# A nanobody against a fish SET domain, mutation by mutation

The target was a SET domain-containing protein from Clupeocephala, a large group of bony fishes, and the sequence used may be just one domain of it. The site combined a loop bearing an exposed phenylalanine, a helical patch running into a strand, and neighbouring loops with aromatic and acidic side chains.

Target sequence: MEMSATRPQRAKRNAKQDAAYYCSLGKDKEGFEAKYIDSFKGRGVFSCRPFEKGDFLFEYRGEVITKKEQENRERIYHNALKVFMFDFQFNGQQLCVDAAREDGSLGRLVNDDEVNPNSKIKVTRVDGRPHLCLFAIKDIGSGEEITYNYGNSDWPWRSKVVI

Starting nanobody: QVQLVETGGGLVQAGGSLRLSCAASGSTSSIFKTGWFRQAPGKEREFVATIVVDDGSTYYADSVKGRFTISRDNGKNMVYLQMHSLKPEDTAIYYCAARAVSLYGGGRALTYWGQGTQVTVSS

Structure prediction before any mutation:
């Protein structure tokens, strides 16, 4: 019979541990709601309680695909579906999360804000696999919309199409 | 990158009409939705109207339905807001907006804003 020693629990789950937990479950944590905003923006994600700078919010969940498969799908997808694809790099490989399928998750509903975003997406390793996770970059009040800057990407390896 | 420039603002009497224009330039083929917003002094920017590029569908805020019409010139990258039966409450800076597929390597949507044009409706 093997008995592992009980380790002291940390007093609080840090943001990275929190992200790993929910990514492993494949579920969004409580404290958010999706709401219709207007016909231009569509839906958005709003906080139901305060969050602090650095807090994990939720995952940008979808199908992880290769760059080649992304290119194949982009030839078929309407622009309105392409907006759910998120390119990233993991272990030197270019990958994409395709969130075009409605799965009830929150991340795919988050709108951009080039001027004053309150969150940022980071590639997070969970059980050896990549996940795109949103983290607060400032304190977020209850009722505040969650946003991040799509155009100010931290993805320098991406090709840019210049006018 | 997409640049948006609004024109056509000005002073008009209540009951009058005005047409706003928005010229889009740059990587305009990535635009899939355009619209108009407005911001009155001391208030938040509010939605006015939007048009979907693919099928031409239009949507309006309740406060402007029946008075305002959004349209698009498919070949000229122009979006218009025709305003009729103007009221003093319509006084605001009007902003053109566009949603486009990201050009920074990936498909995420970006929102671009014009600098705004003033509409003043006198009683």
């Amino acid at each position: 019979m093997e008995m592992s020693a009980t380790r002291p629990q940390r007093a609080k789950r840090n943001a990275k541990q929190d992200a790993a937990y929910y990514c492993s479950l494949g579920k969004d944590k409580e404290g958010f709601e999706a709401k219709y905003i207007d016909s231009f923006k569509g839906r958005g994600v709003f906080s139901c309680r305060p969050f602090e700078k650095g807090d994990f919010l939720f995952e940008y969940r979808g199908e992880v695909i290769t760059k080649k498969e992304q290119e194949n799908r982009e030839r078929i997808y309407h622009n309105a579906l392409k907006v759910f694809m998120f390119d990233f790099q993991f272990n030197g490989q270019q990958l994409c999360v395709d969130a075009a399928r409605e799965d009830g998750s929150l991340g795919r509903l988050v709108n951009d804000d080039e001027v004053n975003p309150n969150s940022k997406i980071k590639v997070t390793r969970v059980d050896g696999r990549p996940h795109l996770c949103l983290f607060a970059i400032k304190d977020i009040g209850s009722g505040e919309e969650i946003t991040y800057n799509y155009g100010n990407s931290d993805w320098p390896w991406r090709s840019k199409v210049v006018i | 990158q997409v640049q948006l420039v609004e024109t056509g603002g000005g002073l008009v009497q209540a009951g009058g009409s005005l047409r706003l224009s928005c010229a889009a330039s740059g990587s305009t083929s990535s635009i899939f939705k355009t619209g108009w917003f407005r911001q009155a002094p001391g208030k938040e920017r509010e939605f006015v109207a939007t048009i979907v590029v693919d099928d031409g569908s239009t949507y309006y805020a309740d406060s402007v339905k029946g008075r305002f019409t959004i349209s698009r010139d498919n070949g000229k990258n122009m979006v218009y807001l025709q305003m009729h039966s103007l009221k003093p409450e319509d006084t605001a800076i009007y902003y053109c907006a566009a949603r486009a597929v990201s050009l920074y390597g990936g498909g995420r949507a970006l929102t671009y804003w014009g600098q705004g044009t003033q509409v003043t409706v006198s009683s």

All structures and binding outcomes here were computed, and none was measured. Numbering runs sequentially along each chain and follows no antibody scheme.

In the starting model, the target's Phe40 sat among the nanobody's Lys33, Phe37, Phe47, Thr50, Ala97, Arg99 and Thr111. Binder Phe32, in CDR1, lay against target Asn79 and Val83, while the CDR3 backbone hydrogen-bonded to target Val83, Met85 and Asp87. Each mutant was made from, and compared with, the best design up to that point, called the parent sequence.

## CDR3 along the target's strand

L103K, in CDR3, left computed binding about where it was. Leu103 had no lasting contact with the target, and the lysine only grazed target Ile163. Binder Gly107 lost its backbone bond to target Met85, and binder Arg108 let go of target Tyr60 and Val110, at no apparent net cost. The parent sequence kept its leucine.

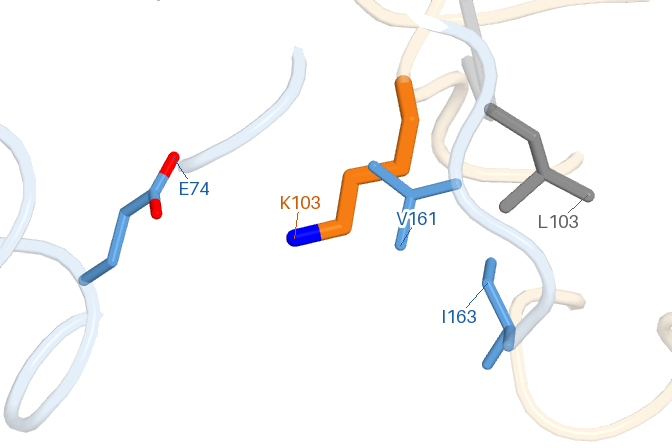
L103K is shown with the old side chain in gray, the new one in orange, and target Glu74, Val161 and Ile163 in blue. These views use one predicted model apiece and draw its polar contacts as dashes; only those that persist from model to model count as bonds in the text.

With the CDR3 double mutant G105Q+G107V, computed binding was essentially unchanged. Gln105 rested against target Asp87, which the glycine had only brushed, and Val107 traded backbone bonds with target Val83 and Met85 for packing against Tyr150. Binder Val101 reached target Lys82, while binder Thr111 lost its backbone bond to target Asp112. Gains and losses may have cancelled, and neither mutation was kept.

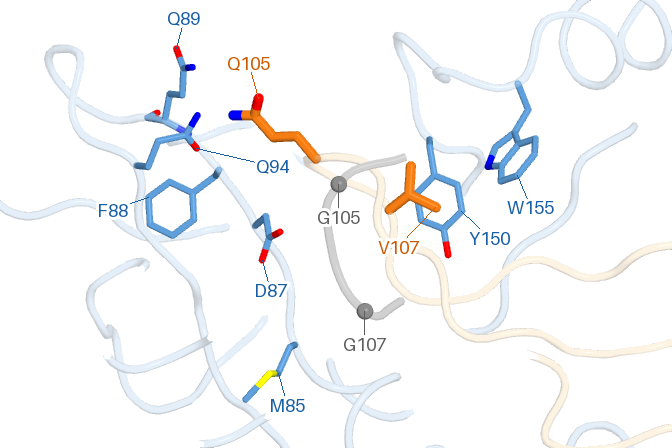
G105Q+G107V is shown with target residues including Met85, Asp87, Tyr150 and Trp155.

## CDR2 beside target Phe40

T50F sent computed binding sharply down. Thr50 had packed against target Ser39 and Phe40, but the mutant could not be placed on the target with confidence. A second large ring probably crowded the space that Phe40 occupied, and the threonine stayed.

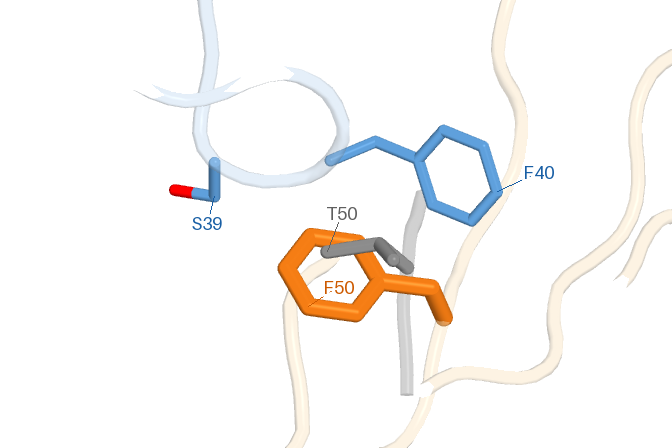
T50F is shown with target Ser39 and Phe40.

## The helical patch and the aromatic surface

F32W+G107P, pairing a CDR1 mutation with one in CDR3, took computed binding up. Trp32 kept the contacts with target Asn79 and Val83 and extended to Ala80. Pro107, which has no amide hydrogen to donate, gave up the glycine's backbone bonds and settled against target Phe86, Tyr150 and Trp155. Proline rings often stack well on aromatic faces, and they also stiffen loops.

The neighbours rearranged too. Binder Arg108 left target Tyr60, Val110 and Tyr150 for a salt bridge with Glu74, binder Gly106 paired with the backbone of target Asp87, and binder Val101 met target Lys82. The gain could not be assigned to either mutation alone, and both entered the parent sequence.

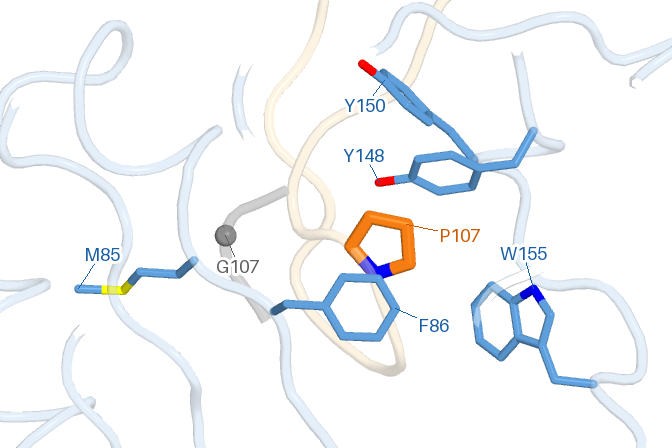
G107P is shown near target Phe86, Tyr148, Tyr150 and Trp155, with the old binder laid onto the new pose.

Computed binding went up with T111Y, near the end of CDR3. In the parent sequence, Thr111 now touched only target Phe40. The tyrosine kept that contact, lay against target Asp112 and Tyr150, and hydrogen-bonded to the target's Asn111. A long aromatic side chain with a polar tip seemed well suited to bridging this partly aromatic, partly polar gap, and it was carried forward.

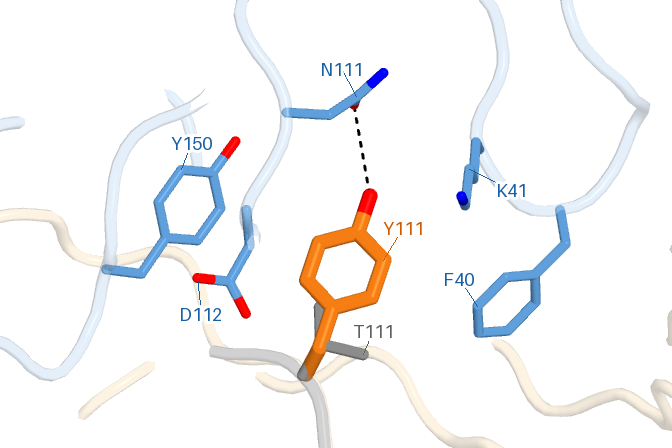
T111Y is shown with target Phe40, Lys41, Asn111, Asp112 and Tyr150.

## The middle of CDR3

L103Y made no real difference to computed binding and was not kept. Like the leucine, the tyrosine found no consistent partner on the target. Binder Pro107 lost a contact with target Tyr148, evidently with little consequence.

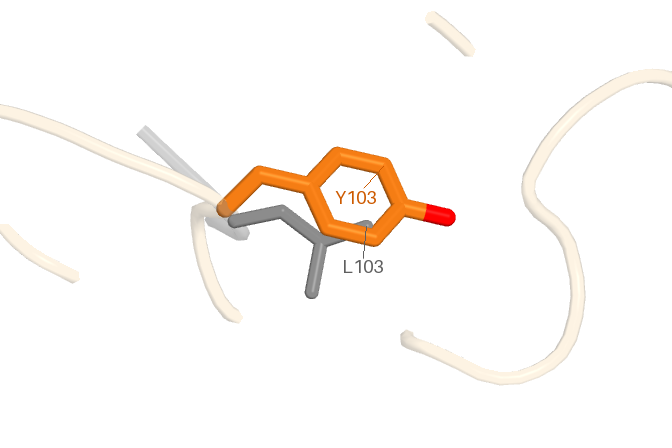
L103Y is shown with no target residue close enough to be drawn.

The mutation R108K brought computed binding down. Arg108 had formed salt bridges with target Glu74 and Asp87, and had both packed against Met85 and bonded to its backbone. Lysine reproduced all of this and added target Val83, so the local contacts did not explain the drop. Elsewhere, binder Arg99 lost its bond to the backbone of target Lys41, and binder Pro107 parted from target Tyr148. Arginine's broad guanidinium group may span the acidic side chains better than an amine does, and it was retained.

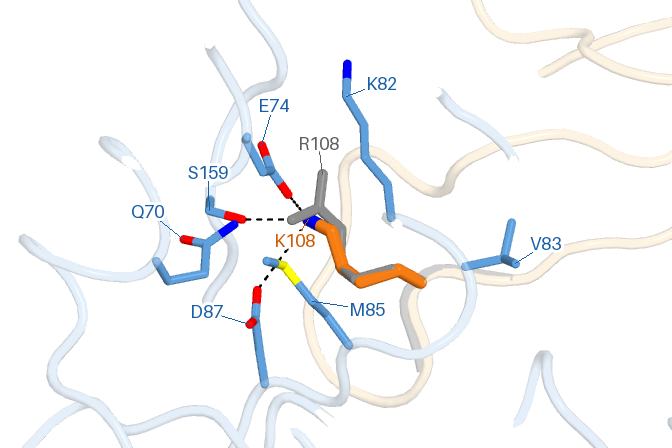
R108K is shown with target residues including Glu74, Val83, Met85 and Asp87.

For G105V, computed binding went a long way down. The valine preserved the glycine's backbone bond to target Arg158 and added packing against Asp87 and Trp157, so contacts alone gave no reason for the loss. Glutamine had been tolerated here in an earlier double mutant, which argued against a strict need for glycine. Perhaps a side chain branched so near the backbone strained a loop that now contained Pro107. Gly105 stayed.

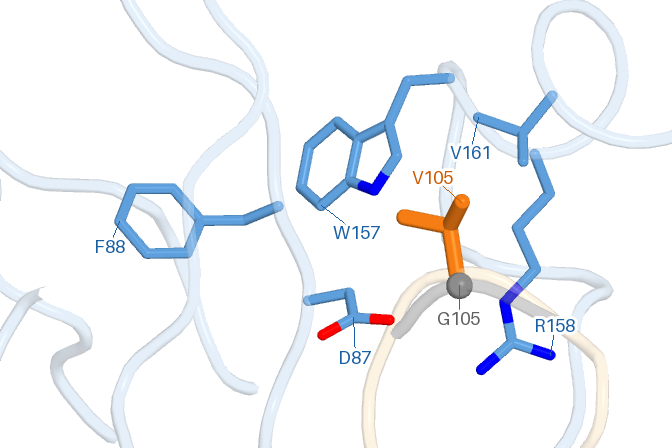
G105V is shown with target Asp87, Phe88, Trp157, Arg158 and Val161.

A109I drove computed binding steeply down and was discarded. The methyl group of Ala109 had fitted against target Val83 and Tyr150, whereas the isoleucine mutant gave no reliable model of the complex. The likeliest reading was that this gap had room for only a small side chain.

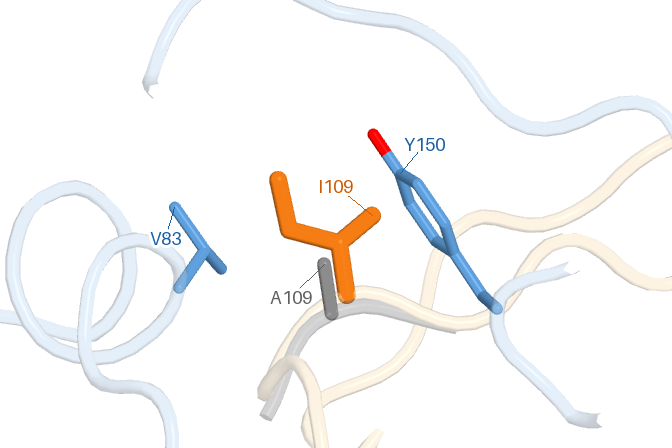
A109I is shown with target Val83 and Tyr150.

## CDR1 and the rim of the interface

Computed binding held level with S30T in CDR1. Serine and threonine alike only skimmed target Asn79, so the extra methyl group presumably had nothing to bury itself against. The parent sequence was unchanged.

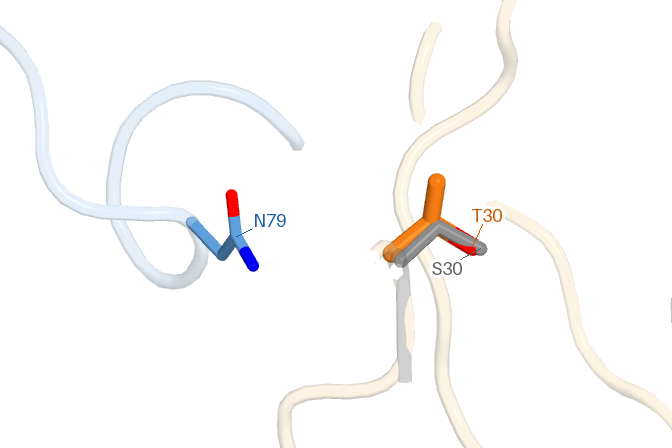
S30T is shown with target Asn79.

Back in CDR3, L103I moved computed binding neither up nor down to any real degree and was set aside. Isoleucine engaged the target no more than leucine had, and binder Pro107 again lost touch with target Tyr148. With charged, aromatic and branched replacements all neutral, this side chain probably faced mostly into solvent.

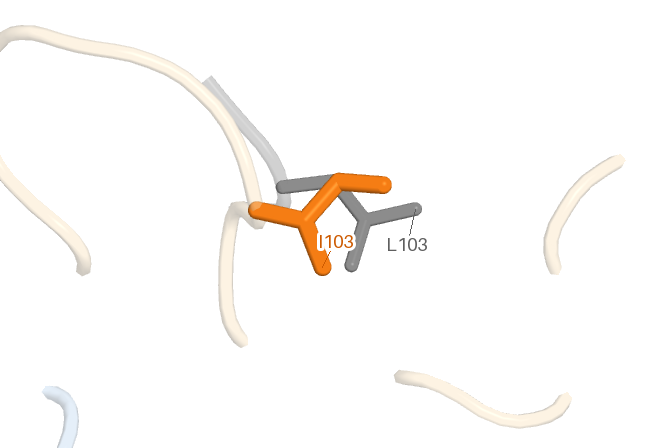
L103I is shown without target residues, as none lay near enough to draw.

The CDR1 mutant W32Y had about the same computed binding as the parent sequence. Tyrosine covered target Asn79, Ala80 and Val83 just as tryptophan had, suggesting that either ring could serve this patch. Target Arg158 gained a hydrogen bond to the backbone of binder Pro107 and a contact with binder Leu110, without clear benefit. Trp32 remained.

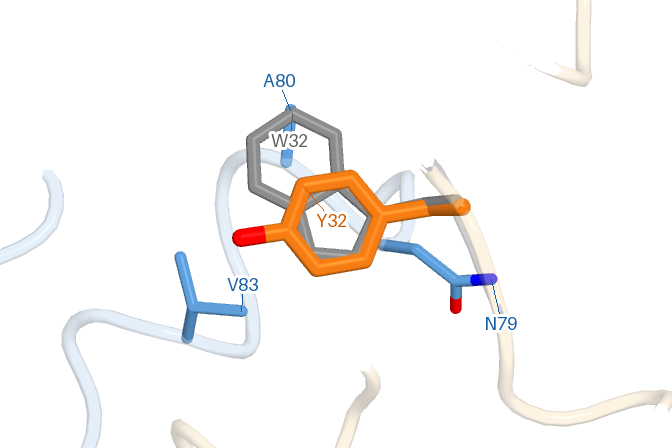
W32Y is shown with target Asn79, Ala80 and Val83.

Next door, I31R pulled computed binding far down. Ile31 had made only glancing contact with target Asn79, yet the mutant had no dependable placement on the target. So slight a contact could hardly account for that. The isoleucine, which was kept, may have supported the shape of CDR1 in a way that a long, charged arginine could not.

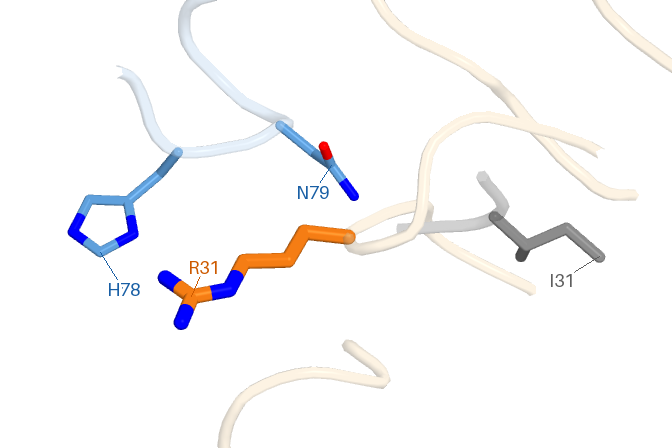
I31R is shown near target His78 and Asn79, with the mutant laid onto the earlier design's pose.

## CDR3 against target Tyr150

Computed binding went down heavily with S102T+P107G, and neither mutation was adopted. Ser102 had just brushed target Arg158, while Pro107 had nestled among target Phe86, Tyr148, Tyr150 and Trp155. The mutant complex could not be modelled with confidence. Losing the proline's packing and rigidity was a plausible cause, but the starting design had managed with glycine here, and S102T was never tested alone.

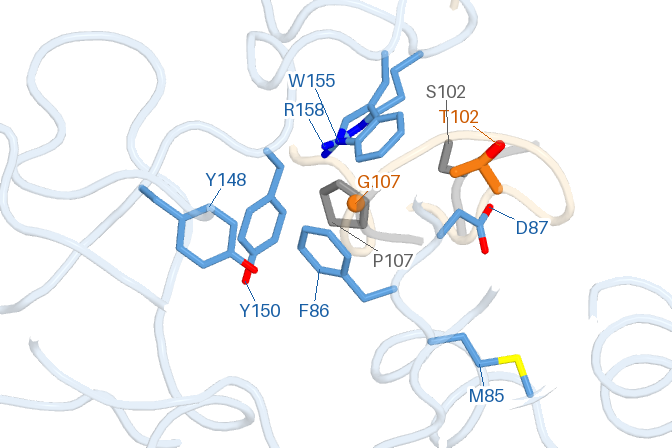
S102T+P107G is shown with target residues including Phe86, Tyr148, Tyr150, Trp155 and Arg158.

The single mutation P107Y took computed binding down by a wide margin. Of the proline's aromatic partners, tyrosine kept only target Tyr150, with which it also made a backbone hydrogen bond, and the nanobody shifted on the target. Binder Ala109 and Tyr111 both came away from Tyr150, and binder Gly106 exchanged its backbone pairing with target Asp87 for a different hydrogen bond to that residue. The large ring apparently could not sit where the compact one had, and Pro107 stayed.

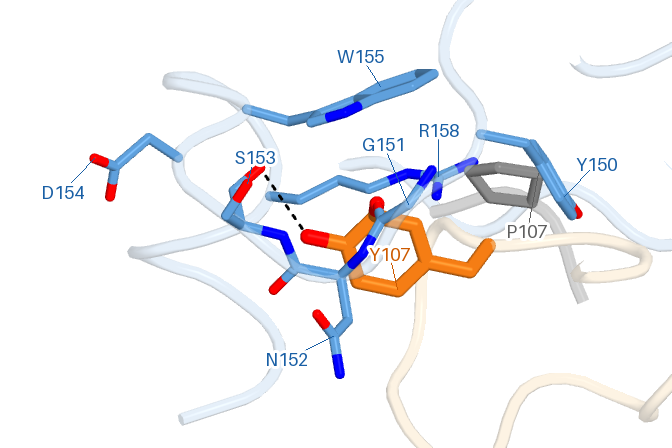
P107Y is shown with target residues including Tyr150, Gly151, Trp155 and Arg158.

With T34Y+A109P, in CDR1 and CDR3, computed binding went sharply down. Tyr34 was as marginal to target Phe40 as the threonine had been, and Pro109 still touched target Val83 and Tyr150. Binder Arg99 lost its bond to the backbone of target Lys41, but the contacts offered little explanation for so large a fall. Tyrosine might have disturbed the nanobody's own packing, or proline might have strained CDR3. The pair was dropped.

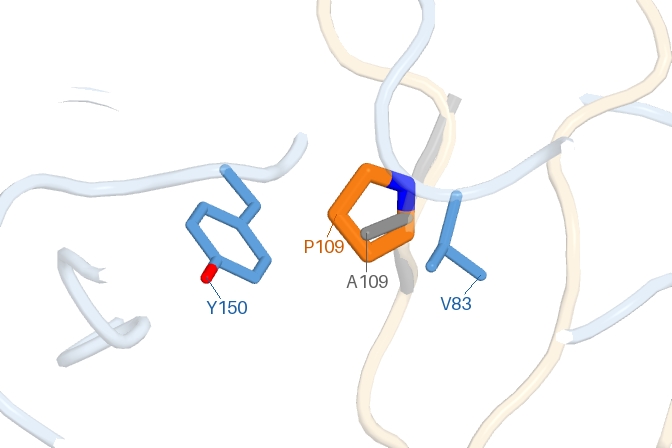
A109P is shown with target Val83 and Tyr150.

## The base of CDR3

R99I moved computed binding up and was carried forward. Arg99 had leaned on target Phe40 and hydrogen-bonded to the backbone of Phe40 and Lys41. Isoleucine kept only the packing, while in CDR2 binder Asp54 gained a hydrogen bond to target Asn79. A compact hydrophobic side chain may have suited the phenyl ring better than a flexible, charged one whose hydrogen bonds had to repay the cost of shedding water.

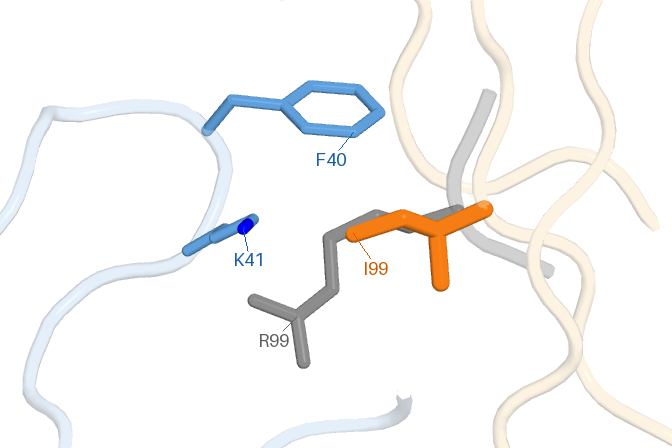
R99I is shown with target Phe40 and Lys41.

## The interface as a whole

The best design carried F32W+R99I+G107P+T111Y. Its computed binding was far above that of the starting nanobody, and its interface was predicted with confidence.

Final sequence: QVQLVETGGGLVQAGGSLRLSCAASGSTSSIWKTGWFRQAPGKEREFVATIVVDDGSTYYADSVKGRFTISRDNGKNMVYLQMHSLKPEDTAIYYCAAIAVSLYGGPRALYYWGQGTQVTVSS

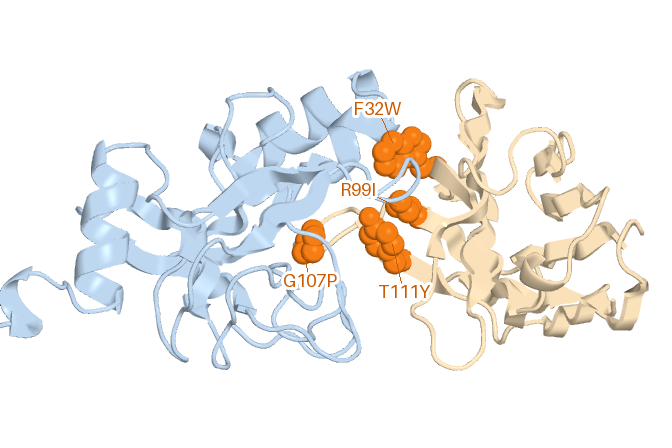
The final complex is shown with the target in pale blue, the binder in pale orange, and the side chains that differ from the start as orange spheres.

The predictions favored a snug, largely hydrophobic cradle for target Phe40, built from binder Phe37, Phe47, Thr50, Ala97 and Ile99, with Lys33 bonding to the target loop's backbone. Tyrosine at binder position 111 linked that cradle to target Asp112 and Tyr150. The helical patch around target Asn79 and Val83 took an aromatic ring at binder position 32, with tryptophan and tyrosine about equal.

Along CDR3, the favored arrangement had glycines at 105 and 106 bonding through their backbones to target Asp87, and a compact proline at 107 against target Phe86 and Tyr150. Arginine at 108 bridged target Glu74 and Asp87, and a small alanine at 109 fitted against target Val83 and Tyr150.

The predictions disfavored added bulk at binder positions 50 and 109, tyrosine at 107, valine at 105, lysine at 108 and arginine at 31, as well as the pairs S102T+P107G and T34Y+A109P. The mutations tried at binder positions 30 and 103, which scarcely reached the target, offered no computed gain.